The antibody in this study covered a patch of helix and loop on a core-binding (CB) domain-containing protein from an Actinomycetota bacterium. One helical stretch presented a mix of charged, polar and hydrophobic side chains, and a second ran into a short, highly charged loop.

Target sequence: MASDSSIEIFLSHLSVERGMSKNTLQSYRRDLHSFQEFLSLRNRSISSAETADVEAFISSLKDGELKPSSIARTVVAIRILHVK

Starting antibody Fv: VH: QVQLQQSGSEMARPGASVKLPCKASGDDNVRARIHWVKQRHGHGPEWIGNIDLFDGDTNYAEKFKNKVTLTVDRSSRTVYMHLSRLTSEDSAVYYCTRVKGREGLGYWGQGTSLTVSS VL: DILMTQTPLSLPVSLGDQASISCRSSQNLLDSNGNILLEWYLQRPGQSPKLLIYKASNRASGVPDRFSGSGSGTDFTLKISRVEAEDLGIYYCFQSLKYPRTFGGGTKLEIK

Predicted complex (target, then binder):
């Protein structure tokens, strides 16, 4: 099983530079891996993702019975990932 | 279109175990929660539990915790309900089902009829 | 566990009649957002259940407007304004507020 090094690099930055807790980083890891898997089913990557892909993903999370707080956390994780 | 595919019929002997599949298809949703419902002939449905297709997180009704184990194969998007120590009380139709949008359980499999007989 | 009690157990009707089915929960079904997590399902003979009403009063997509749900607190009602042959079967109320999820015992709508 290949891991996505871009997510782990990103999480490493958050751990070192922002001092985020282990629980927060674990939650973001789950969020971002679910986003990456969603994108791969659509033949996209995190780097090629567009606004429409993010909107489609968020819509799919609502169908998945995730709590509003979990959806909100996922949105935050995606936004931080795409900030330069 | 979202579909939940189940086997039509399963047979088993008392004391055995059985593994009932539910294959989710028809959309790209990675996070989906599959619920299981038991319905004995002539009775109302009973909620058994559910499982998240992505991470395998489970919830069970207390009466089923020692009878049922839910697992997921993410690559095939298939949930399995494992029933153990089968008795005639386990003979029933078992449905898998999933929430549709922000409504209720709008996607249903056709049900698997399990017959446990000596 | 939240107990769901339906009345009547059987409701004989003629086609075109209005029908009314009651469900009582052992506790209120409000979530933290003020939604009432009560659903109604129809199970026709030999078929899987079909969602009719969610959040007590919202019709699911594709459900005819002759179906309406109402209620608050612990008392809920499903009404069918003009019963058609396709409406015959067993109706179940269902709560999705707490685990375990629970169904009512059912109300059979049948021709008299």
């Amino acid at each position: 099983m290949a891991s996505d090094s871009s997510i782990e690099i990103f999480l490493s930055h958050l751990s070192v530079e922002r001092g985020m807790s282990k629980n927060t980083l674990q939650s973001y890891r789950r969020d971002l891996h679910s986003f990456q898997e969603f994108l791969s089913l659509r033949n996209r990557s995190i780097s090629s993702a567009e606004t429409a892909d993010v909107e489609a993903f968020i819509s799919s999370l609502k169908d998945g019975e995730l709590k509003p707080s979990s959806i909100a956390r996922t949105v935050v994780a995606i936004r931080i990932l795409h900030v330069k | 279109q979202v579909q939940l595919q189940q086997s039509g019929s399963e047979m088993a002997r008392p004391g055995a175990s059985v593994k009932l599949p539910c294959k989710a298809s028809g959309d790209d949703n990675v996070r989906a929660r599959i619920h299981w419902v038991k319905q004995r002939h002539g009775h109302g449905p009973e909620w058994i539990g559910n499982i998240d297709l992505f991470d395998g997180d489970t919830n069970y009704a207390e009466k089923f915790k020692n009878k049922v184990t839910l697992t997921v194969d993410r690559s095939s998007r298939t949930v399995y309900m494992h029933l153990s120590r089968l008795t005639s009380e386990d003979s029933a139709v078992y449905y898998c089902t999933r929430v549709k949008g922000r409504e209720g359980l709008g996607y249903w499999g056709q049900g698997t009829s399990l017959t446990v007989s000596s | 566990d939240i107990l769901m009690t339906q009345t009547p157990l059987s409701l004989p009707v003629s086609l075109g009649d209005q029908a009314s089915i009651s469900c009582r929960s052992s506790q209120n079904l409000l979530d933290s957002n003020g939604n009432i997590l009560l659903e109604w399902y129809l199970q026709r003979p030999g078929q899987s259940p079909k969602l009719l009403i969610y959040k007590a009063s919202n019709r699911a997509s594709g459900v005819p407007d002759r179906f309406s749900g109402s209620g608050s607190g612990t008392d809920f009602t499903l009404k069918i304004s003009r019963v058609e042959a396709e409406d015959l079967g067993i109706y179940y109320c269902f709560q999705s507020l707490k685990y375990p999820r629970t169904f009512g015992g059912g109300t059979k709508l049948e021709i008299k």

Residues are numbered sequentially along each chain, without an antibody numbering scheme. All structures and binding outcomes described here were computational estimates, and none was measured.

The heavy chain made the starting interface. In CDR-H1, heavy V30 lay against target S34, E37 and F38, heavy R31 against target S34, L61 and L66, and heavy N29 against target S60. Heavy R33, H35 and V99 gathered around target E65 in the loop. Heavy F54 covered target H33 and S34, heavy R102 sat beside target K62, and heavy R74, in the framework, formed a salt bridge with target E37. Each variant was built on the best design so far, called the reference, and compared with it.

## Variant 1: CDR-H1, CDR-H3 and CDR-L1

For the variant with heavy D28V, R33G and V99L and light N33D, predicted affinity fell far below that of the reference. Heavy R33 and V99 had both rested against target E65, while heavy D28 only grazed the target and light N33 had no stable contact. The variant could not be placed reliably, so its contacts were unknown. Removing a positive side chain beside a glutamate may have hurt, but the substitutions could not be judged separately.

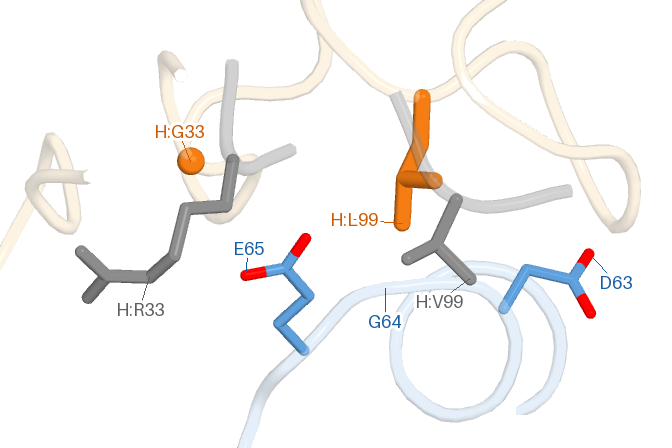
Heavy V99L and R33G near target D63, G64 and E65, with old side chains in gray, new ones in orange and target residues in blue. In every panel, a dashed line is a polar contact in that particular model; the text follows the consensus of the predictions, so the two can differ.

## Variant 2: along CDR-H1

Heavy D28E, V30M, A32M and H35Y were flagged as probably binding far more loosely than the reference. No dependable pose emerged. Every substitution enlarged a side chain, including heavy V30 against the target helix and heavy A32 at the edge of target G64. Crowding was a plausible cause, as was replacing the histidine that hydrogen-bonded to target E65.

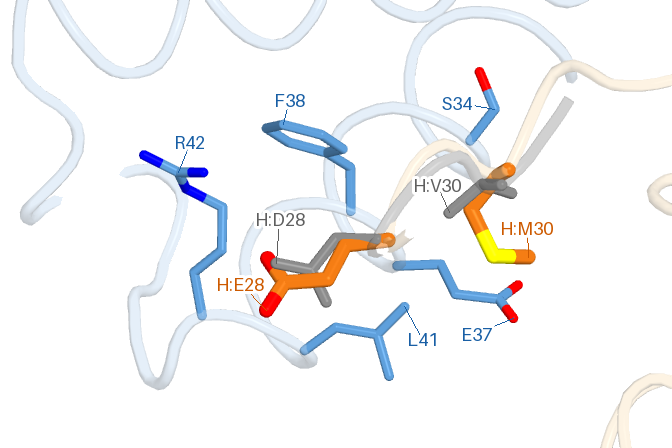
Heavy V30M and D28E laid onto the reference pose near target S34, E37, F38, L41 and R42.

## Variant 3: heavy position 31

With heavy R31Y in place, the reference was expected to be the better binder by a wide margin. The arginine had lain against target S34, L61 and L66, and the tyrosine variant had no trustworthy pose. This single substitution showed how sensitive the position was. Arginine has a flexible hydrocarbon stem that can lie along leucines while its charged tip stays hydrated, something a rigid ring probably could not reproduce.

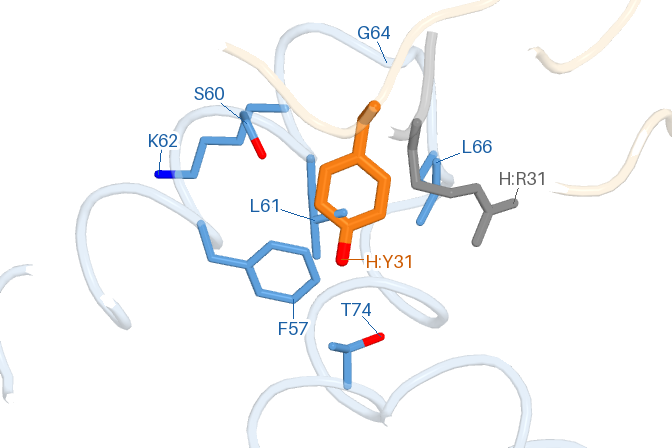
Heavy R31Y laid onto the reference pose near target F57, S60, L61, G64 and L66.

## Variant 4: heavy position 34

For the heavy I34M variant, computed binding affinity held steady. Neither side chain made a lasting contact with the target, so exchanging one hydrophobic residue for another probably mattered little. A hydrogen bond appeared between heavy N29 and the backbone of target S60, but brought no clear benefit, and the substitution was not kept.

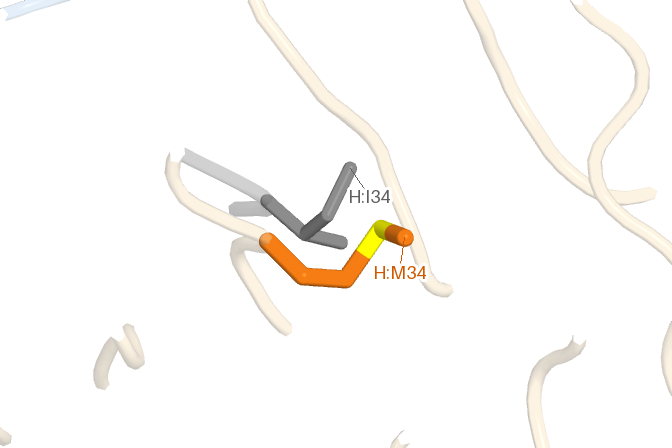
Heavy I34M, with no target residue close enough to be drawn.

## Variant 5: CDR-H1 and CDR-H3

Combining heavy V30M, R31D and G101P sent predicted affinity sharply down relative to the reference. The binding pose became uncertain. Aspartate reversed the charge at heavy 31 and lacked the long stem that had reached target L61 and L66. Methionine also lengthened heavy 30, and proline stiffened a backbone that had skimmed target D63. Any of these could have contributed.

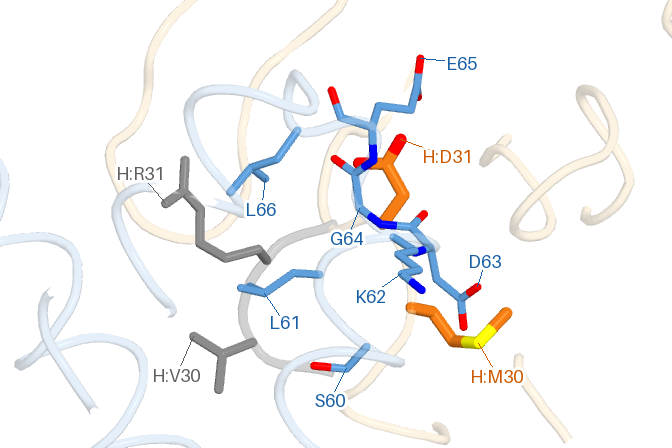
Heavy R31D and V30M laid onto the reference pose near target S60, L61, D63, G64, E65 and L66.

## Variant 6: CDR-H3 and CDR-L3

Heavy V99E and R102K with light R101K gave a variant that was probably much looser than the reference. Its position on the target remained unresolved. Heavy V99 had touched target E65, so a glutamate there risked placing two negative charges together. Light R101K shortened a side chain that had only brushed E65, and heavy R102K retained a positive charge where the arginine had approached target K62.

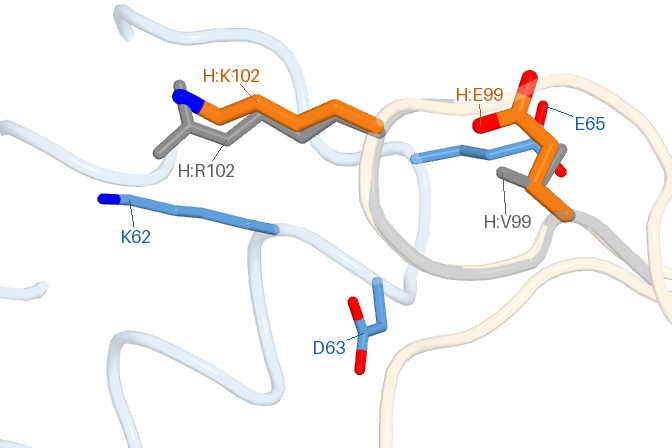
Heavy R102K and V99E laid onto the reference pose near target K62, D63 and E65.

## Variant 7: the three heavy-chain loops

Once heavy V30H, D55W and R102W were introduced, the reference was predicted to bind far better than the variant. No convincing complex was obtained. Rings replaced the valine on the target helix, an aspartate at the fringe of target R30 and the arginine beside target K62. Removing that like-charge pairing was not enough to offset the other effects, which may have included excess bulk.

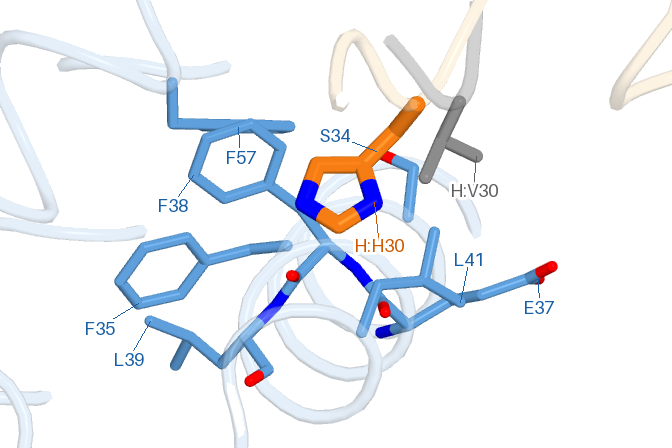
Heavy V30H laid onto the reference pose near target S34, E37, F38 and L41.

## Variant 8: CDR-H2 and CDR-H3

For heavy G56E, V99P, G101R and E103S together, modelled affinity declined steeply. Heavy G56 and E103 had made no consistent contact, whereas heavy V99 and G101 faced target E65 and D63. Introducing proline while removing two glycines could have changed the shapes available to the loops. Without a credible pose, no individual cause could be assigned.

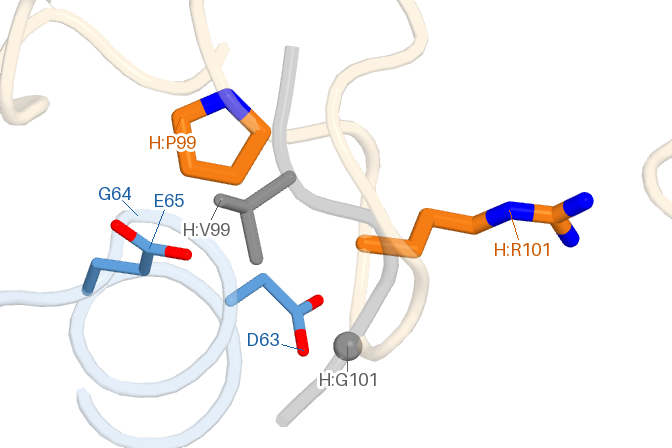
Heavy V99P and G101R near target D63, G64 and E65.

## Variant 9: CDR-H1, CDR-H3 and CDR-L3

With heavy V30Q, G101D and R102T and light R101G, predicted affinity fell relative to the reference, though less severely than in the earlier losses. The pose was again unreliable. The variant placed a polar side chain where valine had met target F38, added an acid near target D63 and removed two arginines. A more negative surface may have suited the acidic target loop poorly.

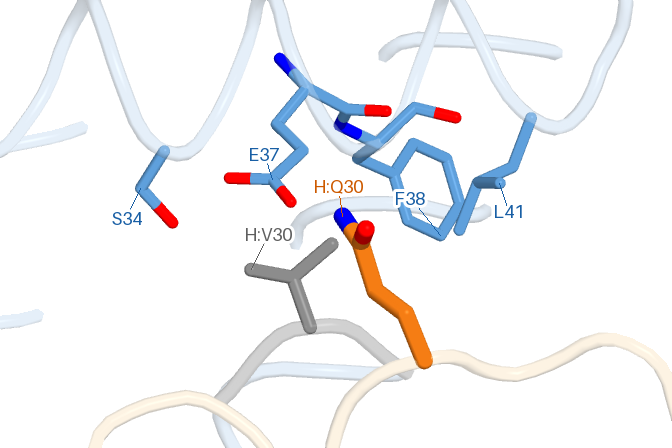
Heavy V30Q near target S34, E37, F38 and L41.

## Variant 10: heavy positions 28 to 33

Heavy D28G, R31K, A32I and R33P were marked as likely to bind far more weakly than the reference. The variant found no well-defined placement. Lysine preserved the charge at heavy 31 but lacked arginine's flat tip, while proline removed the side chain that had met target E65. New glycine and proline residues may also have reshaped CDR-H1, so this was no clean test of lysine.

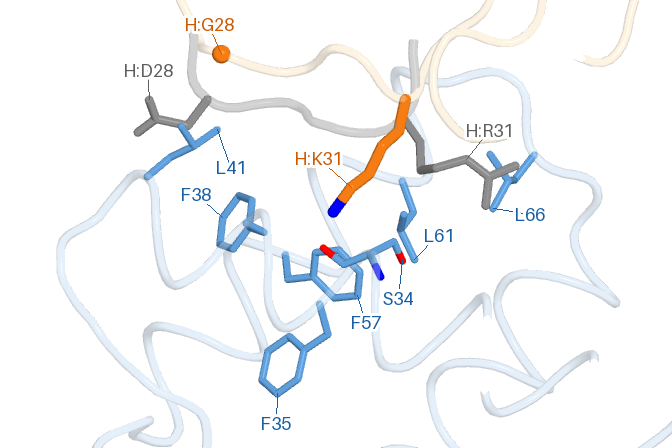
Heavy R31K and D28G laid onto the reference pose near target S34, F38, L41, L61 and L66.

## Variant 11: CDR-H1 and CDR-L3

Against heavy N29T and R31Y with light R101H, the reference was expected to remain much the stronger binder. No firm pose was found. Heavy R31Y had already caused a large predicted loss alone. Altering heavy N29 beside target S60 and light R101 near target E65 did not rescue it.

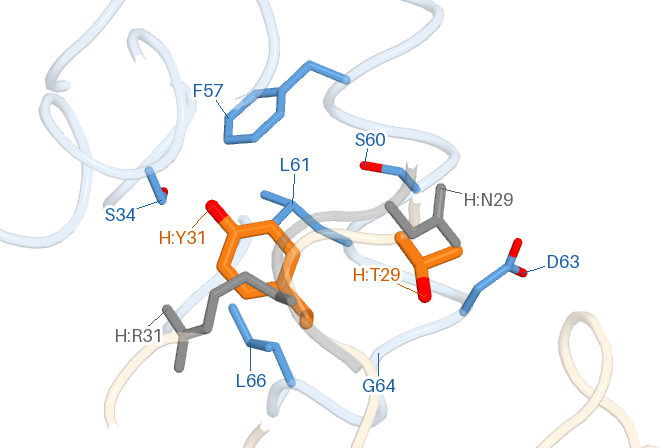
Heavy R31Y and N29T laid onto the reference pose near target S34, S60, L61, D63 and L66.

## Variant 12: heavy positions 28, 99 and 101

For the heavy D28N, V99I and G101R variant, predicted binding affinity improved. The pose shifted, and heavy I99 reached target G64 as well as E65. Heavy R101 made a backbone hydrogen bond to target D63, which the glycine had only skimmed, while heavy N28 lost the aspartate's faint contacts with target F38, L41 and R42. Elsewhere, heavy N29 hydrogen-bonded to the backbone of target S60 and D63 and settled against target L61. Heavy R102 was no longer close to the like charge of target K62.

Isoleucine extends valine while keeping its branch next to the backbone, unlike the leucine, glutamate and proline tried earlier. The greater net positive charge may also have suited the acidic loop. No substitution could take sole credit, and heavy G101R had also appeared in variant 8. All three were carried into the new reference.

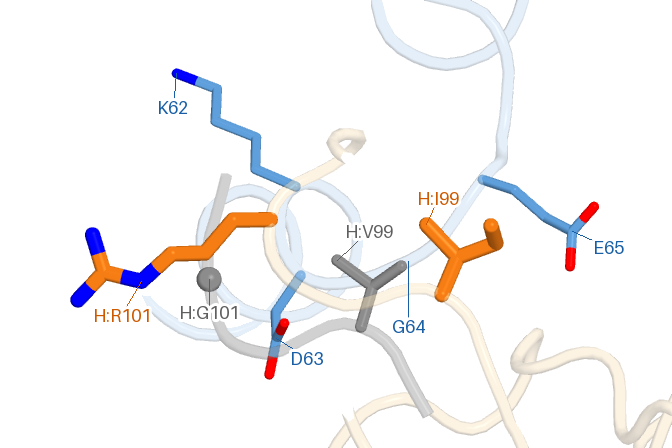
Heavy V99I and G101R near target K62, D63, G64 and E65.

## Variant 13: heavy position 55

For the heavy D55Q variant, computed affinity rose above that of the reference. The aspartate in CDR-H2 had scarcely reached target R30, whereas the longer glutamine lay against it. Although an acid might seem the natural partner for arginine, no salt bridge had been present, and reach apparently mattered more than charge. This variant became the reference.

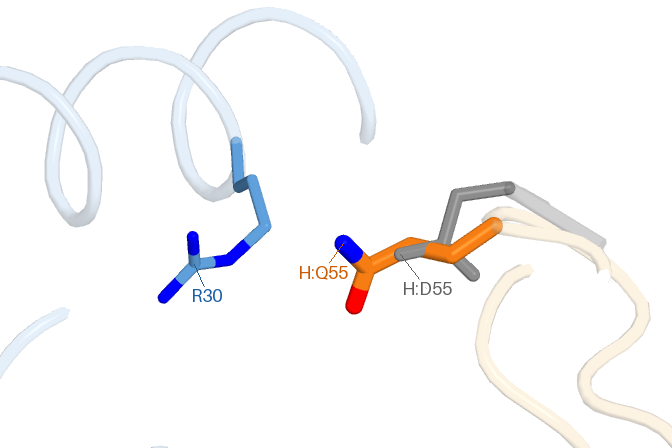
Heavy D55Q beside target R30.

## Variant 14: heavy position 33

Heavy R33N was flagged as probably looser than the reference. Asparagine preserved the contact with target E65 and added both backbone and side-chain hydrogen bonding to it. However, heavy H35 lost its hydrogen bond to E65, heavy Q55 left target R30 and heavy I99 left target G64. The local gains apparently did not repay these losses and the removal of a positive charge, so arginine stayed.

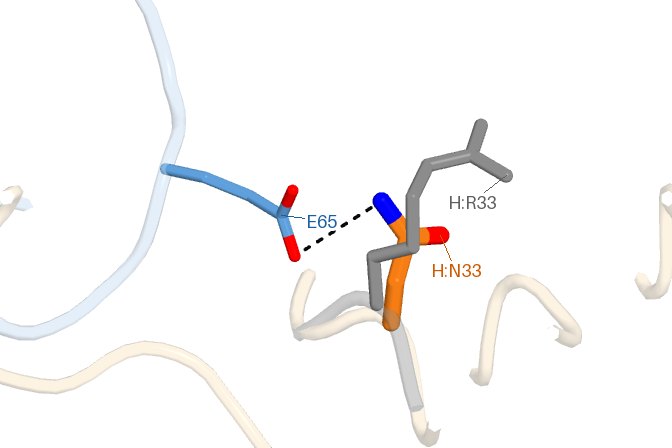
Heavy R33N beside target E65.

## Variant 15: light position 37

With light L37E, the reference was predicted to be matched as a binder. Neither leucine nor glutamate at this CDR-L1 position engaged the target steadily. Heavy N29 gained a hydrogen bond to the backbone of target L61 without changing the outcome, and the reference was retained.

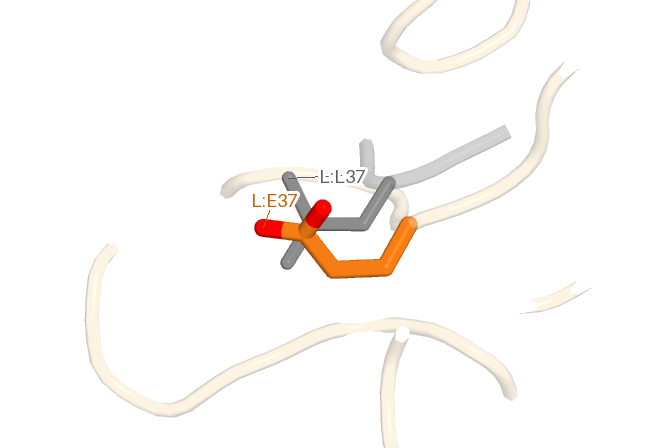
Light L37E, with no target residue near enough to be drawn.

## Variant 16: CDR-H2 and the light chain

For heavy D52E and L53M with light L37E and K98E, modelled affinity improved on the reference. None of these positions had a stable target contact before or after, so the contacts did not explain the gain. An indirect effect on loop shape or charge was possible. Light L37E had been neutral alone, which suggested that the other substitutions or their combination mattered. All four entered the new reference.

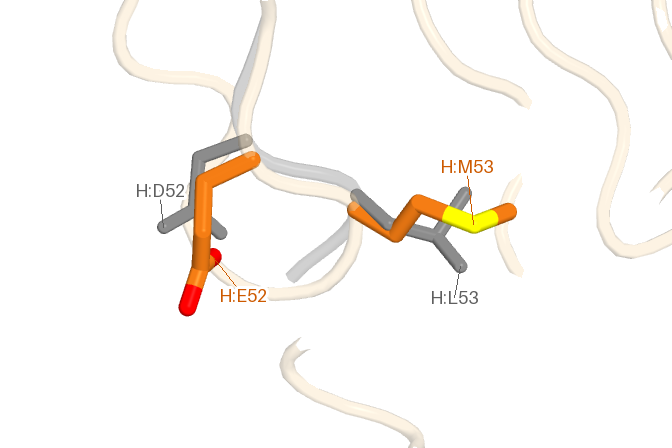
Heavy D52E and L53M, with no target residue close enough to be drawn.

## Variant 17: heavy position 30

For the heavy V30N variant, predicted affinity dropped below that of the reference. Asparagine traded valine's packing against target S34, E37 and F38 for a hydrogen bond to the S34 backbone. Heavy R31 gained a salt bridge with target D31, while heavy R102 lost a hydrogen bond it had by then formed with the backbone of target L66. A compact hydrophobic side chain seemed to suit this spot, consistent with the losses in variants carrying methionine, histidine or glutamine there.

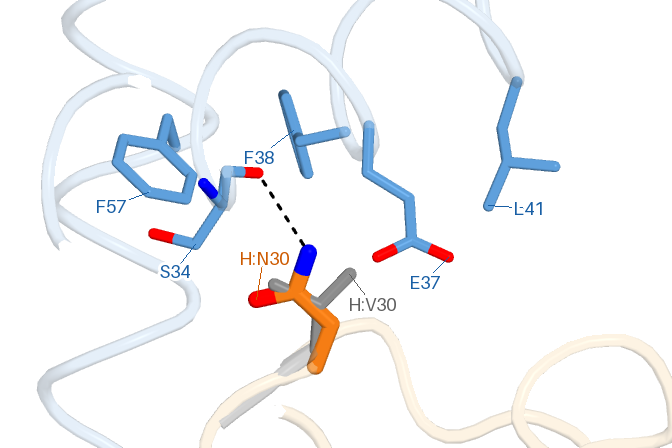
Heavy V30N near target S34, E37, F38, L41 and F57.

## Variant 18: heavy positions 29, 54, 101 and 102

Heavy N29L, F54L, R101L and R102F were judged likely to bind far more loosely than the reference. The complex could no longer be modelled with confidence. Heavy N29, R101 and R102 had been hydrogen-bonded to target S60, D63, G64 and L66, and heavy F54 had spanned target R30, H33, S34 and E37. Hydrophobic side chains could not replace the polar side-chain bonds, and leucine offered less surface than phenylalanine, although the effects were not separable.

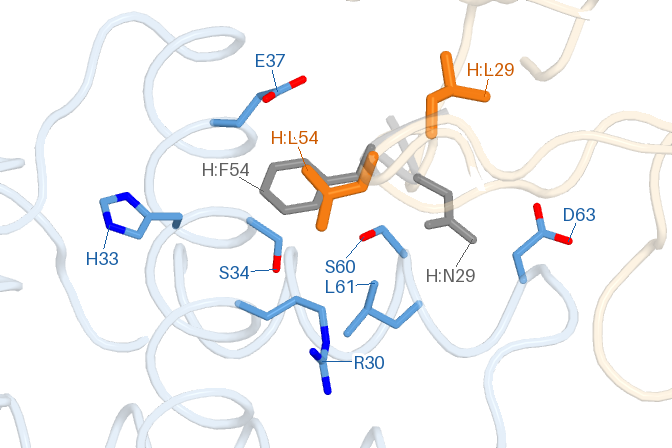
Heavy F54L and N29L laid onto the reference pose near target R30, H33, S34, E37, S60, L61 and D63.

## The resulting design

Variant 16 was the best overall, with a confidently modelled interface and far better predicted binding than the start. It carried heavy D28N, D52E, L53M, D55Q, V99I and G101R, with light L37E and K98E.

Final sequence: VH: QVQLQQSGSEMARPGASVKLPCKASGDNNVRARIHWVKQRHGHGPEWIGNIEMFQGDTNYAEKFKNKVTLTVDRSSRTVYMHLSRLTSEDSAVYYCTRIKRREGLGYWGQGTSLTVSS VL: DILMTQTPLSLPVSLGDQASISCRSSQNLLDSNGNIELEWYLQRPGQSPKLLIYKASNRASGVPDRFSGSGSGTDFTLKISRVEAEDLGIYYCFQSLEYPRTFGGGTKLEIK

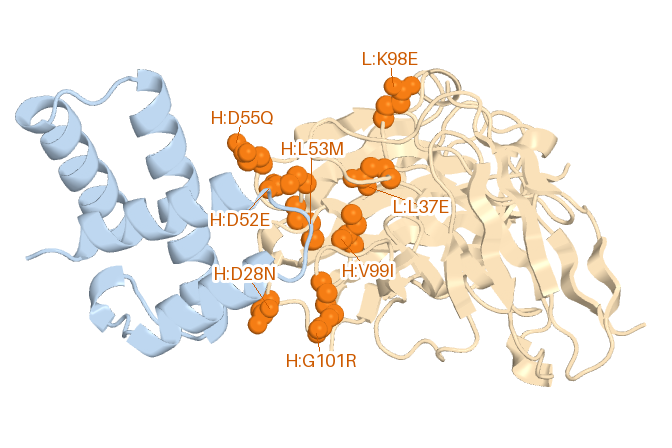
The whole final complex, with the target in pale blue, the antibody in pale orange and side chains that differ from the start as orange spheres.

On the helical surface, the predictions favored a small hydrophobic valine at heavy 30, arginine over tyrosine at heavy 31, and a glutamine at heavy 55 long enough to reach target R30. The final model also retained the broad ring of heavy F54 and the salt bridge from heavy R74 to target E37, and placed heavy N28 against target F38.

At the target loop, they favored polar and positive partners around a modest hydrophobic contact. Heavy R33, H35 and I99 surrounded target E65. Heavy R98 formed a salt bridge with target D63, joined by hydrogen bonds from heavy R101 and Y107, while heavy N29 and R102 held the target backbone. Of these, only heavy R33 was tested alone.

The predictions disfavored replacing heavy V30, R31 or R33. With less certainty, they also argued against prolines in the contacting loops, acids facing target D63 or E65, and hydrophobic replacements for the residues bonding to the target loop. New hydrogen bonds were not enough when they came at the expense of existing contacts.